The starting design was a 125-residue nanobody aimed at a halobacterial output domain-containing protein from Halobacteria. Every structure and binding outcome here was predicted from modelled complexes, and none was measured.

Target: MSTVDSSSTSAADGETSVSFAVVEAVSAAVETPPLELPPLARAIDPDALNALFTDSRPGSQVEFRYAGCVVTVRSDRTVTVSADD

Starting nanobody: QVQLVESGGGLVQAGGSLRLSCAASGRTGSVDGMGWFRQAPGKEREFVAAITLEGGVKYYADSVKGRFTISRDNAKNTVYLQMNSLKPEDTAVYYCAASEGPRYLYPRPEKYDYWGQGTQVTVSS

The two are predicted to dock like this:
């Protein structure tokens, strides 16, 4: 019953923001509805996060703590959530 | 007003590890984030990693993903770059940089206000 890494969300379709994808991925990982999670803005500026991934420049990844998890957003806009032990 | 001094560079075999340190001094209270860039001969300066001083948000270039870890010692105004699984293509002068800019850190050198003198890292095969 260990915490499980899962890559559950991609924002590559252009209609889904990275910040939205983060909240959805964490909601699924901790089995908590999005409205019951802490505000994302307490962990990372959602507008700044989205801006990093809105153009085609060479990629970087972002790693931060949110809602008791370690969240990673990759340059292909894939979101991974893992345990914050 | 802010001085950055890098240390920890050197010669290492491929597959090896090094830990770079960057100590900030001077008027460091206005610094919002710190990071690392590198420049190999004949190439442009390339972003490596950065960390925000509030919240500890970490940024990594794809080329170092999973091999390098940035960290910060809040008590000592020092950032570290742990470099594992080093490859010959990691050979470069590594520069510490600091920003008084926005609460987010783009991987663009023009967003950084202060620069160190650099420390050489050489990875032999």
């Amino acid at each position: 019953m260990s915490t499980v890494d899962s890559s559950s969300t991609s924002a590559a379709d252009g209609e889904t923001s990275v910040s939205f994808a983060v909240v959805e991925a964490v909601s699924a990982a901790v089995e908590t509805p999005p409205l019951e999670l802490p505000p994302l803005a307490r962990a990372i500026d959602p507008d700044a996060l989205n801006a990093l991934f809105t153009d085609s420049r060479p990629g970087s990844q972002v790693e931060f703590r949110y809602a008791g998890c370690v969240v990673t957003v990759r340059s292909d806009r894939t979101v991974t959530v893992s345990a914050d032990d | 007003q802010v001085q950055l001094v890098e240390s920890g560079g050197g010669l290492v075999q491929a597959g090896g590890s090094l830990r770079l340190s960057c100590a900030a001094s001077g008027r460091t209270g206005s610094v919002d984030g710190m990071g690392w860039f590198r420049q190999a001969p004949g190439k442009e300066r390339e972003f490596v990693a950065a960390i925000t001083l509030e919240g500890g948000v970490k940024y990594y270039a794809d080329s170092v993903k999973g091999r390098f870890t940035i960290s910060r010692d809040n008590a000592k105004n020092t950032v570290y770059l742990q470099m594992n699984s080093l490859k010959p293509e990691d050979t470069a002068v590594y520069y510490c940089a600091a920003s008084e800019g926005p609460r987010y850190l783009y991987p663009r050198p023009e967003k950084y206000d202060y620069w160190g003198q650099g420390t050489q890292v050489t990875v032999s095969s």

Numbered sequentially along its chain, the binder paired its backbone at Lys58, Tyr60 and Asp62 with that of target Glu63, Gln61 and Gly59. In CDR2, Val57 rested on target Ile44 and Phe64, and Tyr59 on target Leu52 and Val62. In CDR3, Tyr104 and Tyr106 met the target's helical Ala48 and Ala51, while Arg108 sat near the similarly charged target Arg57.

## Mutant 1

With Lys58 to Ala, Tyr106 to Trp and Pro107 to Trp, the binder's predicted grip loosened sharply. No reliable pose emerged, though two tryptophans may have crowded the surface around target Ala51 and Leu52.

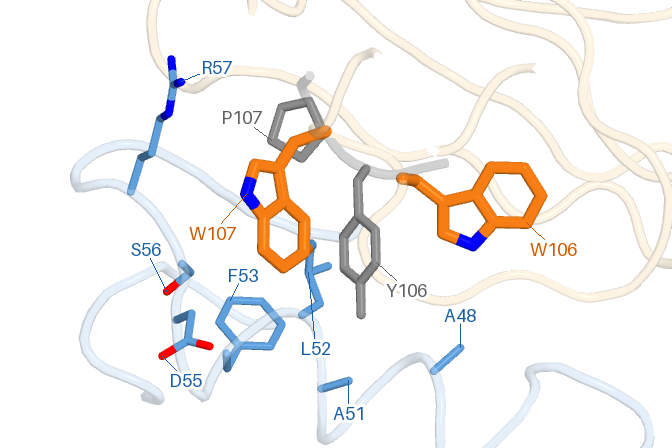
Pro107 to Trp and Tyr106 to Trp (old side chains gray, new orange) near target Ala51 and Leu52 (blue). Throughout, dashed lines are the polar contacts of just the one model drawn; a bond that most other predictions lack is treated as absent in the text.

## Mutant 2

With Val57 to Phe, Arg103 to Val and Tyr106 to Trp, the binder was expected to bind less avidly. It could not be placed with confidence. Phenylalanine may have been too large for valine's spot against target Ile44 and Phe64.

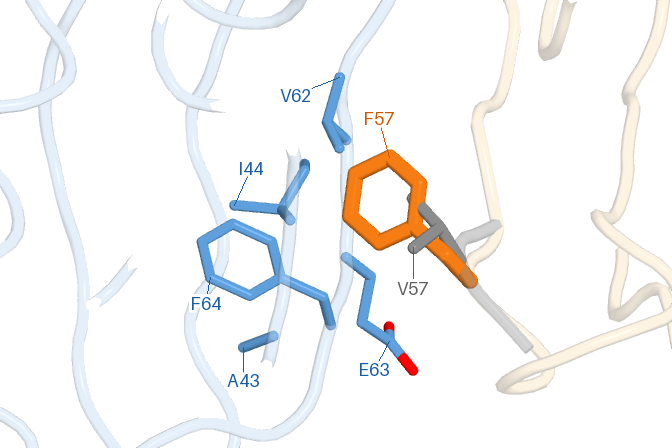
Val57 to Phe, overlaid on the earlier pose, near target Ile44 and Phe64.

## Mutant 3

Arg103 to Glu, Tyr104 to Asp, Tyr106 to Thr and Arg108 to Lys left predicted binding about where it was. Both tyrosines' contacts with the target helix disappeared, Glu103 approached the like-charged target Asp45, and Lys108 leaned on target Arg57. The tyrosines had perhaps contributed little.

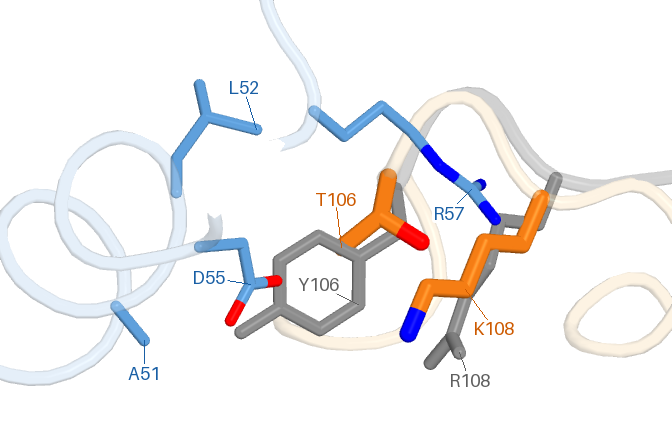
Arg108 to Lys and Tyr106 to Thr near target Leu52 and Arg57.

## Mutant 4

Given Thr28 to Ile, Val57 to Ile and Pro102 to Gly, the binder was predicted to bind about equally well. Ile57 covered target Ile44 and Phe64 as valine had, and the other two positions made no lasting contact.

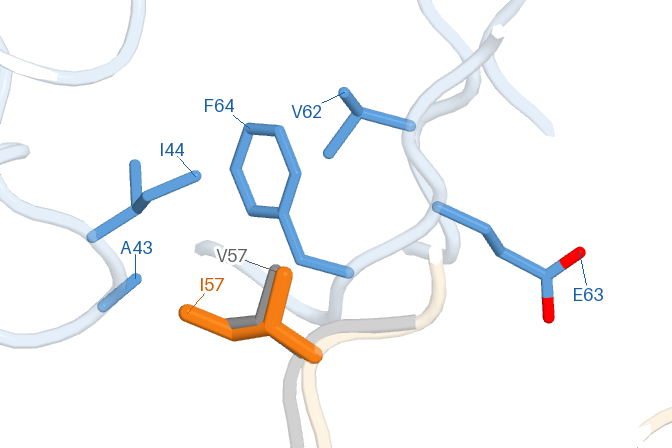
Val57 to Ile beside target Ile44 and Phe64.

## Mutant 5

Through Val57 to Ile, Leu105 to Trp and Arg108 to Lys, computed affinity held roughly steady. Ile57 kept valine's partners, Trp105 lost a faint touch on target Leu52, and Lys108 retained the positive charge near target Arg57.

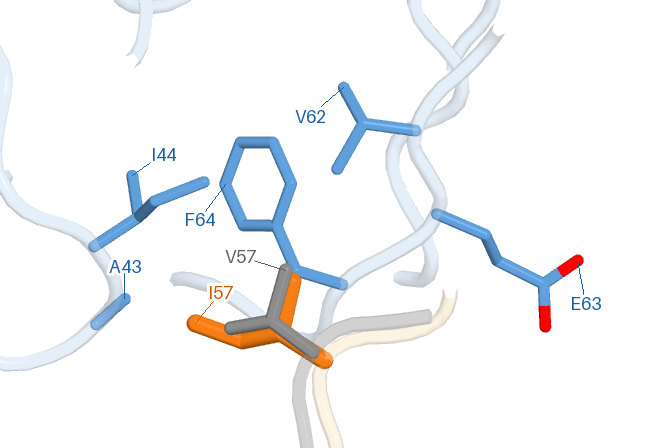
Val57 to Ile among target Ile44, Val62 and Phe64.

## Mutant 6

After Gly56 to Pro, Val57 to Thr, Lys58 to Arg and Tyr59 to Phe, the modelled grip loosened greatly, and no dependable pose remained. Proline could have distorted the approach to the paired strand, while threonine brought a hydroxyl to a greasy patch.

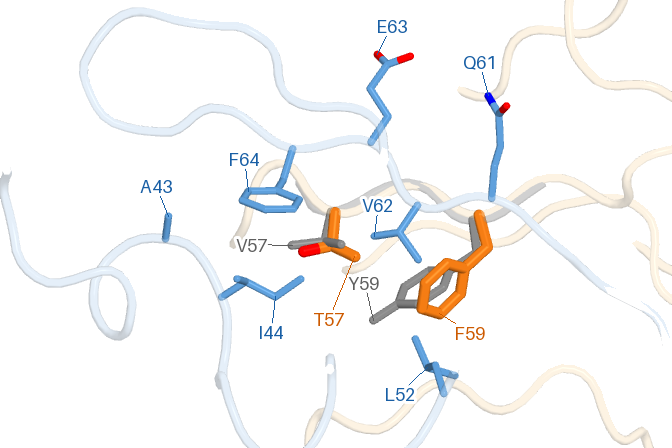
Tyr59 to Phe and Val57 to Thr, overlaid on the earlier pose, near target Ile44 and Val62.

## Mutant 7

With Val57 to Ile and Tyr59 to Val, the binder was predicted to bind far more avidly, and this mutant replaced the start as the running best. Ile57 still lay on target Ile44 and Phe64, while Val59 kept target Val62 but gave up Leu52.

Ile57 had already appeared in two neutral mutants, making Val59 the likelier cause, although it was not tested alone. Valine favors strand geometry, and its small size may have let the paired backbones settle together more comfortably.

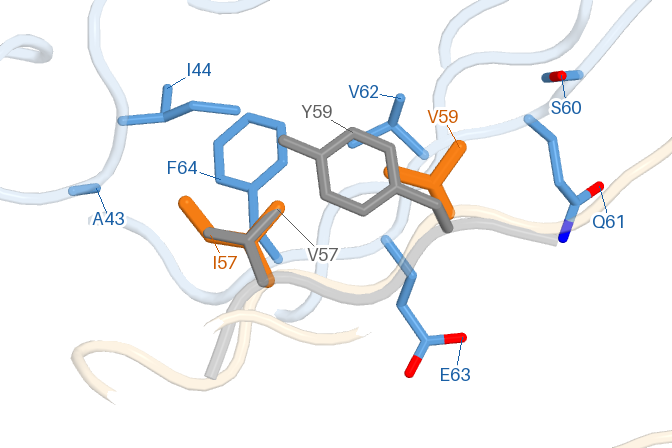
Val57 to Ile and Tyr59 to Val near target Ile44, Val62 and Phe64.

## Mutant 8

Lys58 to Asn, Tyr104 to Phe and Arg108 to Ser, placed in the running best, shifted predicted binding unfavorably. Phe104 gained packing against target Ile44, Ala48, Leu52 and Val62. However, Asn58 kept only the backbone bond to target Glu63, and Ser108 scarcely reached target Arg57. Those losses may have outweighed the gain.

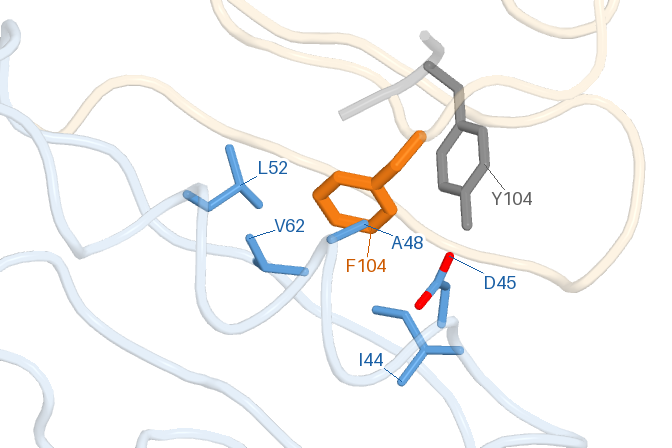
Tyr104 to Phe near target Ile44, Ala48 and Leu52.

## Mutant 9

Once Thr52 to Ser, Lys58 to Phe and Pro107 to Asn were made, the binder was predicted to bind better, and all three joined the running best. Where proline had only grazed the target, Asn107 packed against its Leu52 and hydrogen-bonded to its Ser60, a plausible source of the gain. Phe58 preserved the backbone bond to target Glu63, and Ser52 stayed out of steady contact.

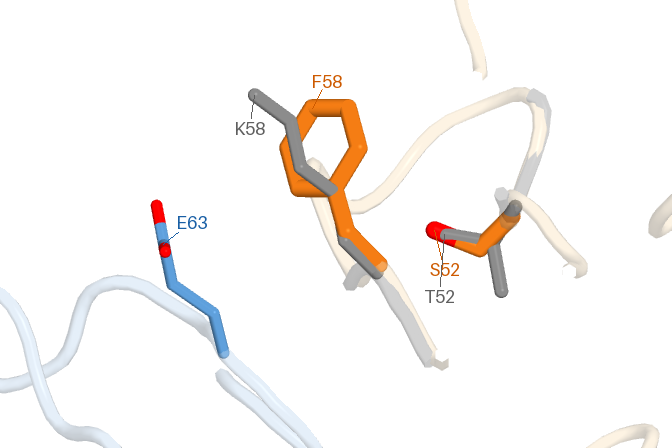
Lys58 to Phe and Thr52 to Ser, with target Glu63.

## Mutant 10

Through Ile57 to Phe, Val59 to Gln, Arg103 to Tyr and Leu105 to Lys, computed affinity fell steeply, leaving the pose uncertain. Val59 had touched target Val62, and Leu105 target Ile44 and Ala48. Polar replacements probably suited those nonpolar surfaces poorly, and Phe57 may have added crowding.

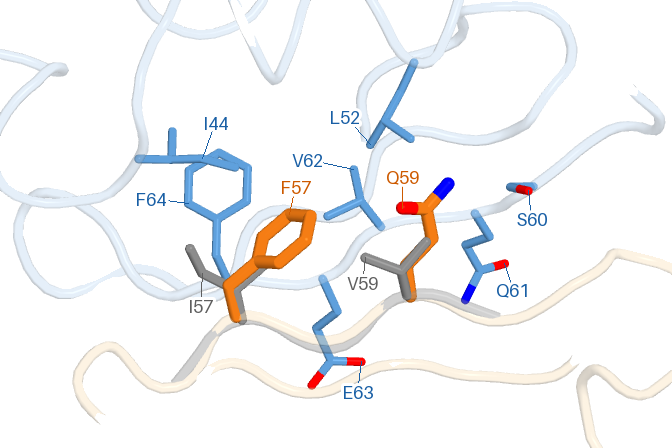
Ile57 to Phe and Val59 to Gln, overlaid on the earlier pose, near target Ile44 and Val62.

## Mutant 11

With Ile57 to Leu, Phe58 to Leu, Tyr104 to Arg and Glu110 to Asp, the predicted grip weakened greatly. Yet Leu57 added target Val62 and Phe64, Leu58 leaned on target Glu63, and Arg104 met target Asp47 and Ala48. Binder Lys65 gained a hydrogen bond to target Gln61 but neared the like-charged target Arg74. These contacts did not explain the drop.

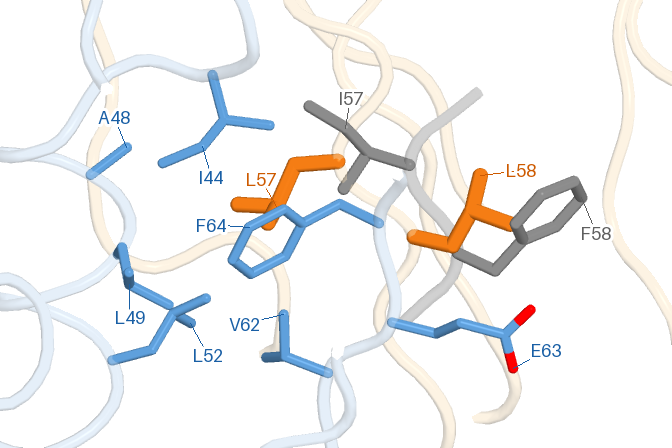
Ile57 to Leu and Phe58 to Leu near target Ile44, Glu63 and Phe64.

## Mutant 12

With Gly55 to Tyr, Ile57 to Trp, Arg103 to Trp and Asn107 to Tyr, the binder was expected to bind far less avidly. No convincing pose formed. Large rings may not have fitted where Ile57 had met target Ile44 and Asn107 had met target Leu52 and Ser60.

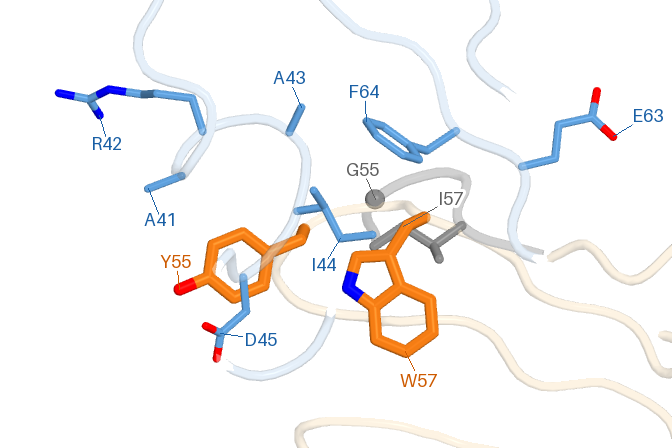
Ile57 to Trp and Gly55 to Tyr near target Ala43, Ile44 and Phe64.

## Mutant 13

Glu100 to Ser, Tyr104 to Trp, Leu105 to Val and Tyr106 to Phe shifted predicted binding favorably, and all four entered the running best. Tyr106 had by then lacked steady contact, whereas Phe106 lay across target Ile44, Ala48 and Leu52. Position 105 moved from target Ile44 and Ala48 to Ala51, Trp104 only brushed the helix, and Ser100 stayed clear.

Losing the hydroxyl may have made the ring at 106 easier to bury, though no mutant isolated that edit. Meanwhile, binder Asn107 lost its hydrogen bond to target Ser60, and binder Lys65 gained one to target Gln61 while nearing target Arg74.

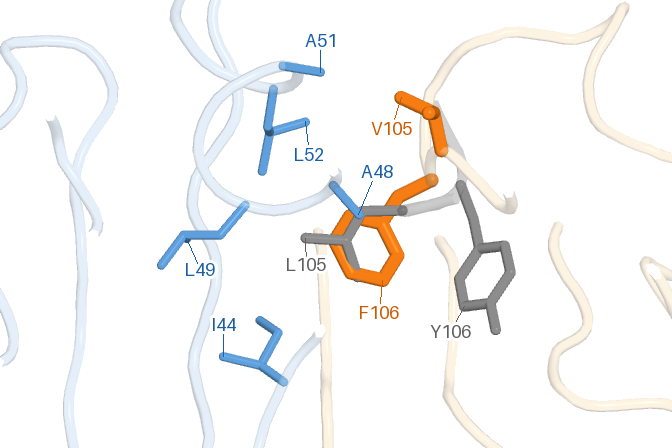
Tyr106 to Phe and Leu105 to Val near target Ile44, Ala48, Ala51 and Leu52.

## Mutant 14

Given Gly56 to Leu, Ile57 to Leu and Arg108 to Lys, the binder was predicted to bind much worse, with no trustworthy pose. Gly56 had skimmed target Glu63 through Arg65, perhaps leaving no room for leucine. The edits also replaced the arginine that formed a salt bridge with target Asp55.

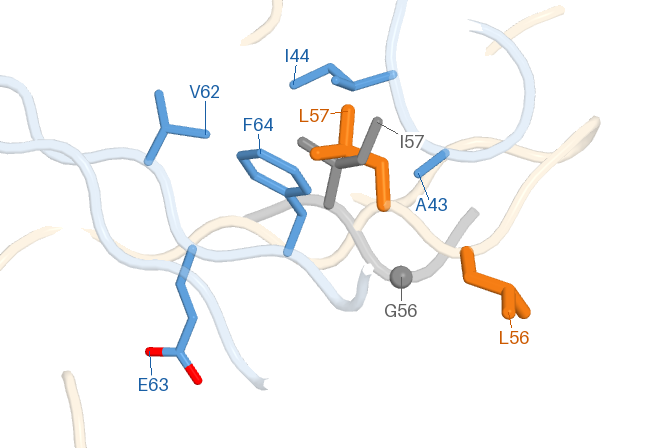
Ile57 to Leu and Gly56 to Leu near target Ile44, Glu63 and Phe64.

## Mutant 15

Through Gly56 to Pro, Ile57 to Val, Phe58 to Leu and Val59 to Tyr, computed affinity plunged, and the binder's placement became unclear. Proline may have strained the backbone, or tyrosine may have overfilled valine's place against target Leu52 and Val62.

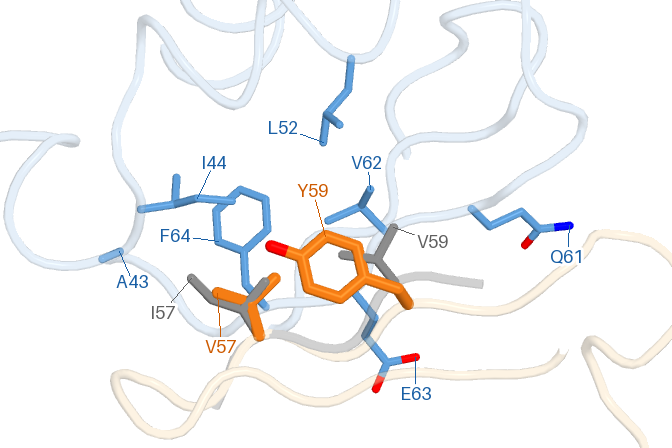
Ile57 to Val and Val59 to Tyr near target Ile44, Leu52 and Val62.

## Mutant 16

After Ile57 to Val and Val105 to Leu, the modelled grip neither tightened nor loosened appreciably, so the running best stood. Val57 still touched target Ile44, and Leu105 reached target Ala48 as well as Ala51. Both positions seemed to tolerate these modest hydrophobic swaps.

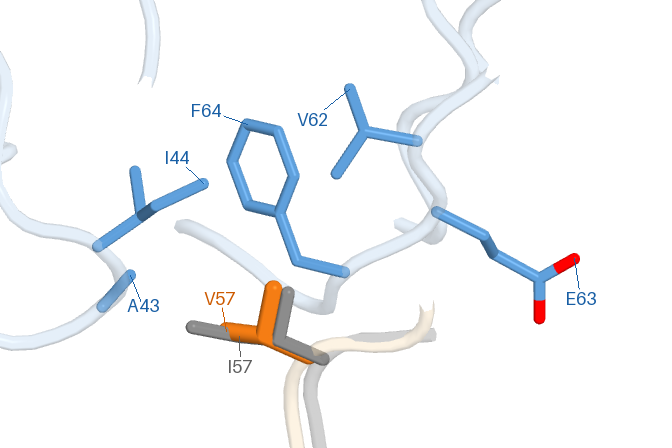
Ile57 to Val beside target Ile44 and Phe64.

## Mutant 17

With Phe58 to Ile, Trp104 to Phe and Asn107 to Ser, the binder was expected to bind much less avidly. Serine may have been too short to replace Asn107 against target Leu52, but without a credible pose the cause stayed open.

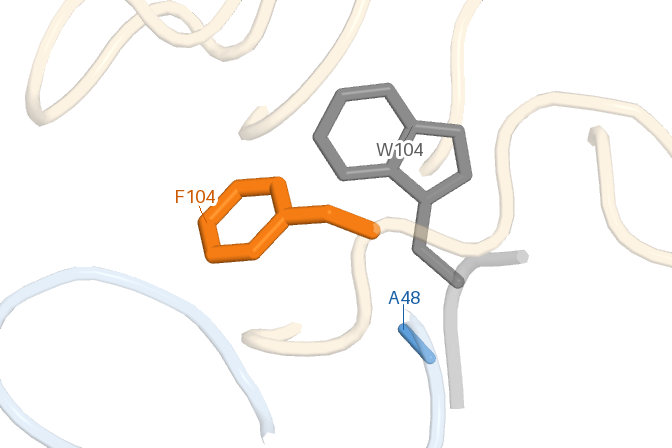
Trp104 to Phe, overlaid on the earlier pose, near target Ala48.

## Mutant 18

Val59 to Tyr and Asn107 to Pro shifted predicted binding sharply for the worse, leaving no reliable pose. Both edits restored starting residues at positions touching target Leu52. With binder Phe106 also resting there, tyrosine may no longer have had room.

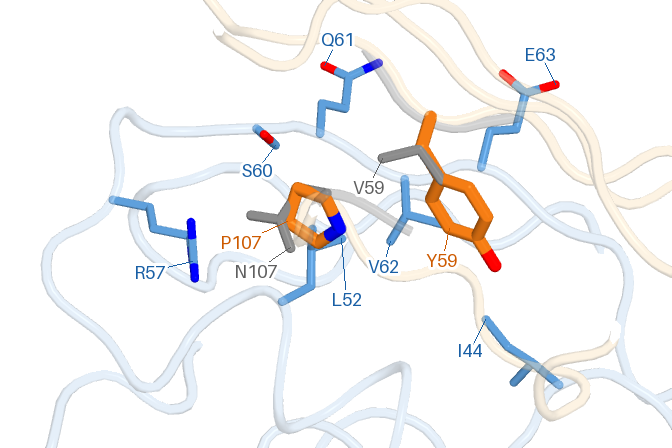
Val59 to Tyr and Asn107 to Pro, overlaid on the earlier pose, near target Leu52 and Val62.

## Mutant 19

Once Glu54 to Arg, Phe58 to Lys, Val59 to Tyr and Arg108 to Leu were made, the binder was predicted to bind far worse. Its pose was unresolved, but tyrosine again added bulk at 59, and leucine could not replace Arg108's salt bridge to target Asp55.

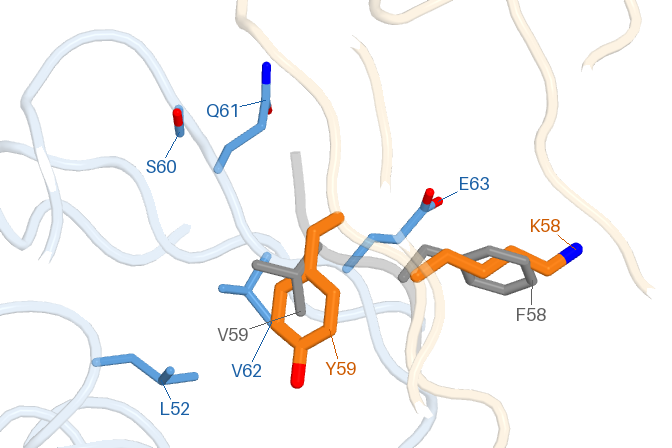
Val59 to Tyr and Phe58 to Lys near target Leu52, Val62 and Glu63.

## The overall best

Mutant 13, which also carried the edits of mutants 7 and 9, was the overall best. It had a confidently modelled interface and was predicted to bind far better than the start.

Final nanobody: QVQLVESGGGLVQAGGSLRLSCAASGRTGSVDGMGWFRQAPGKEREFVAAISLEGGIFVYADSVKGRFTISRDNAKNTVYLQMNSLKPEDTAVYYCAASSGPRWVFNRPEKYDYWGQGTQVTVSS

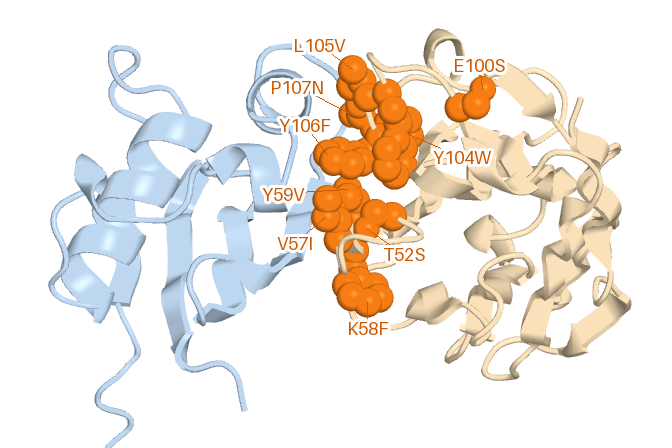
The final complex, with the target pale blue, the binder pale orange and side chains that differ from the start as orange spheres.

The predictions favored a binder that paired its backbone at 58, 60 and 62 with target Glu63, Gln61 and Gly59, then covered the neighboring hydrophobic patch. In CDR2, that meant compact, beta-branched side chains: Ile or Val at 57 against target Ile44, and Val at 59 against target Leu52 and Val62, with Phe58 between them.

In CDR3, the favored arrangement put Phe106 across target Ile44, Ala48 and Leu52, Val or Leu at 105 on target Ala51, and Asn107 against target Leu52. Binder Arg108 and Glu110 formed salt bridges with target Asp55 and Arg57, though their worth was never isolated.

The predictions disfavored mutants with aromatics or leucine at 57, a return to tyrosine at 59, a replacement for Gly56, or polar residues at 57, 59 or 105. Each of those came with other edits, so the blame remained an inference. Overall, the models seemed to reward side chains that fitted around the paired strand more than they rewarded extra bulk or extra contacts.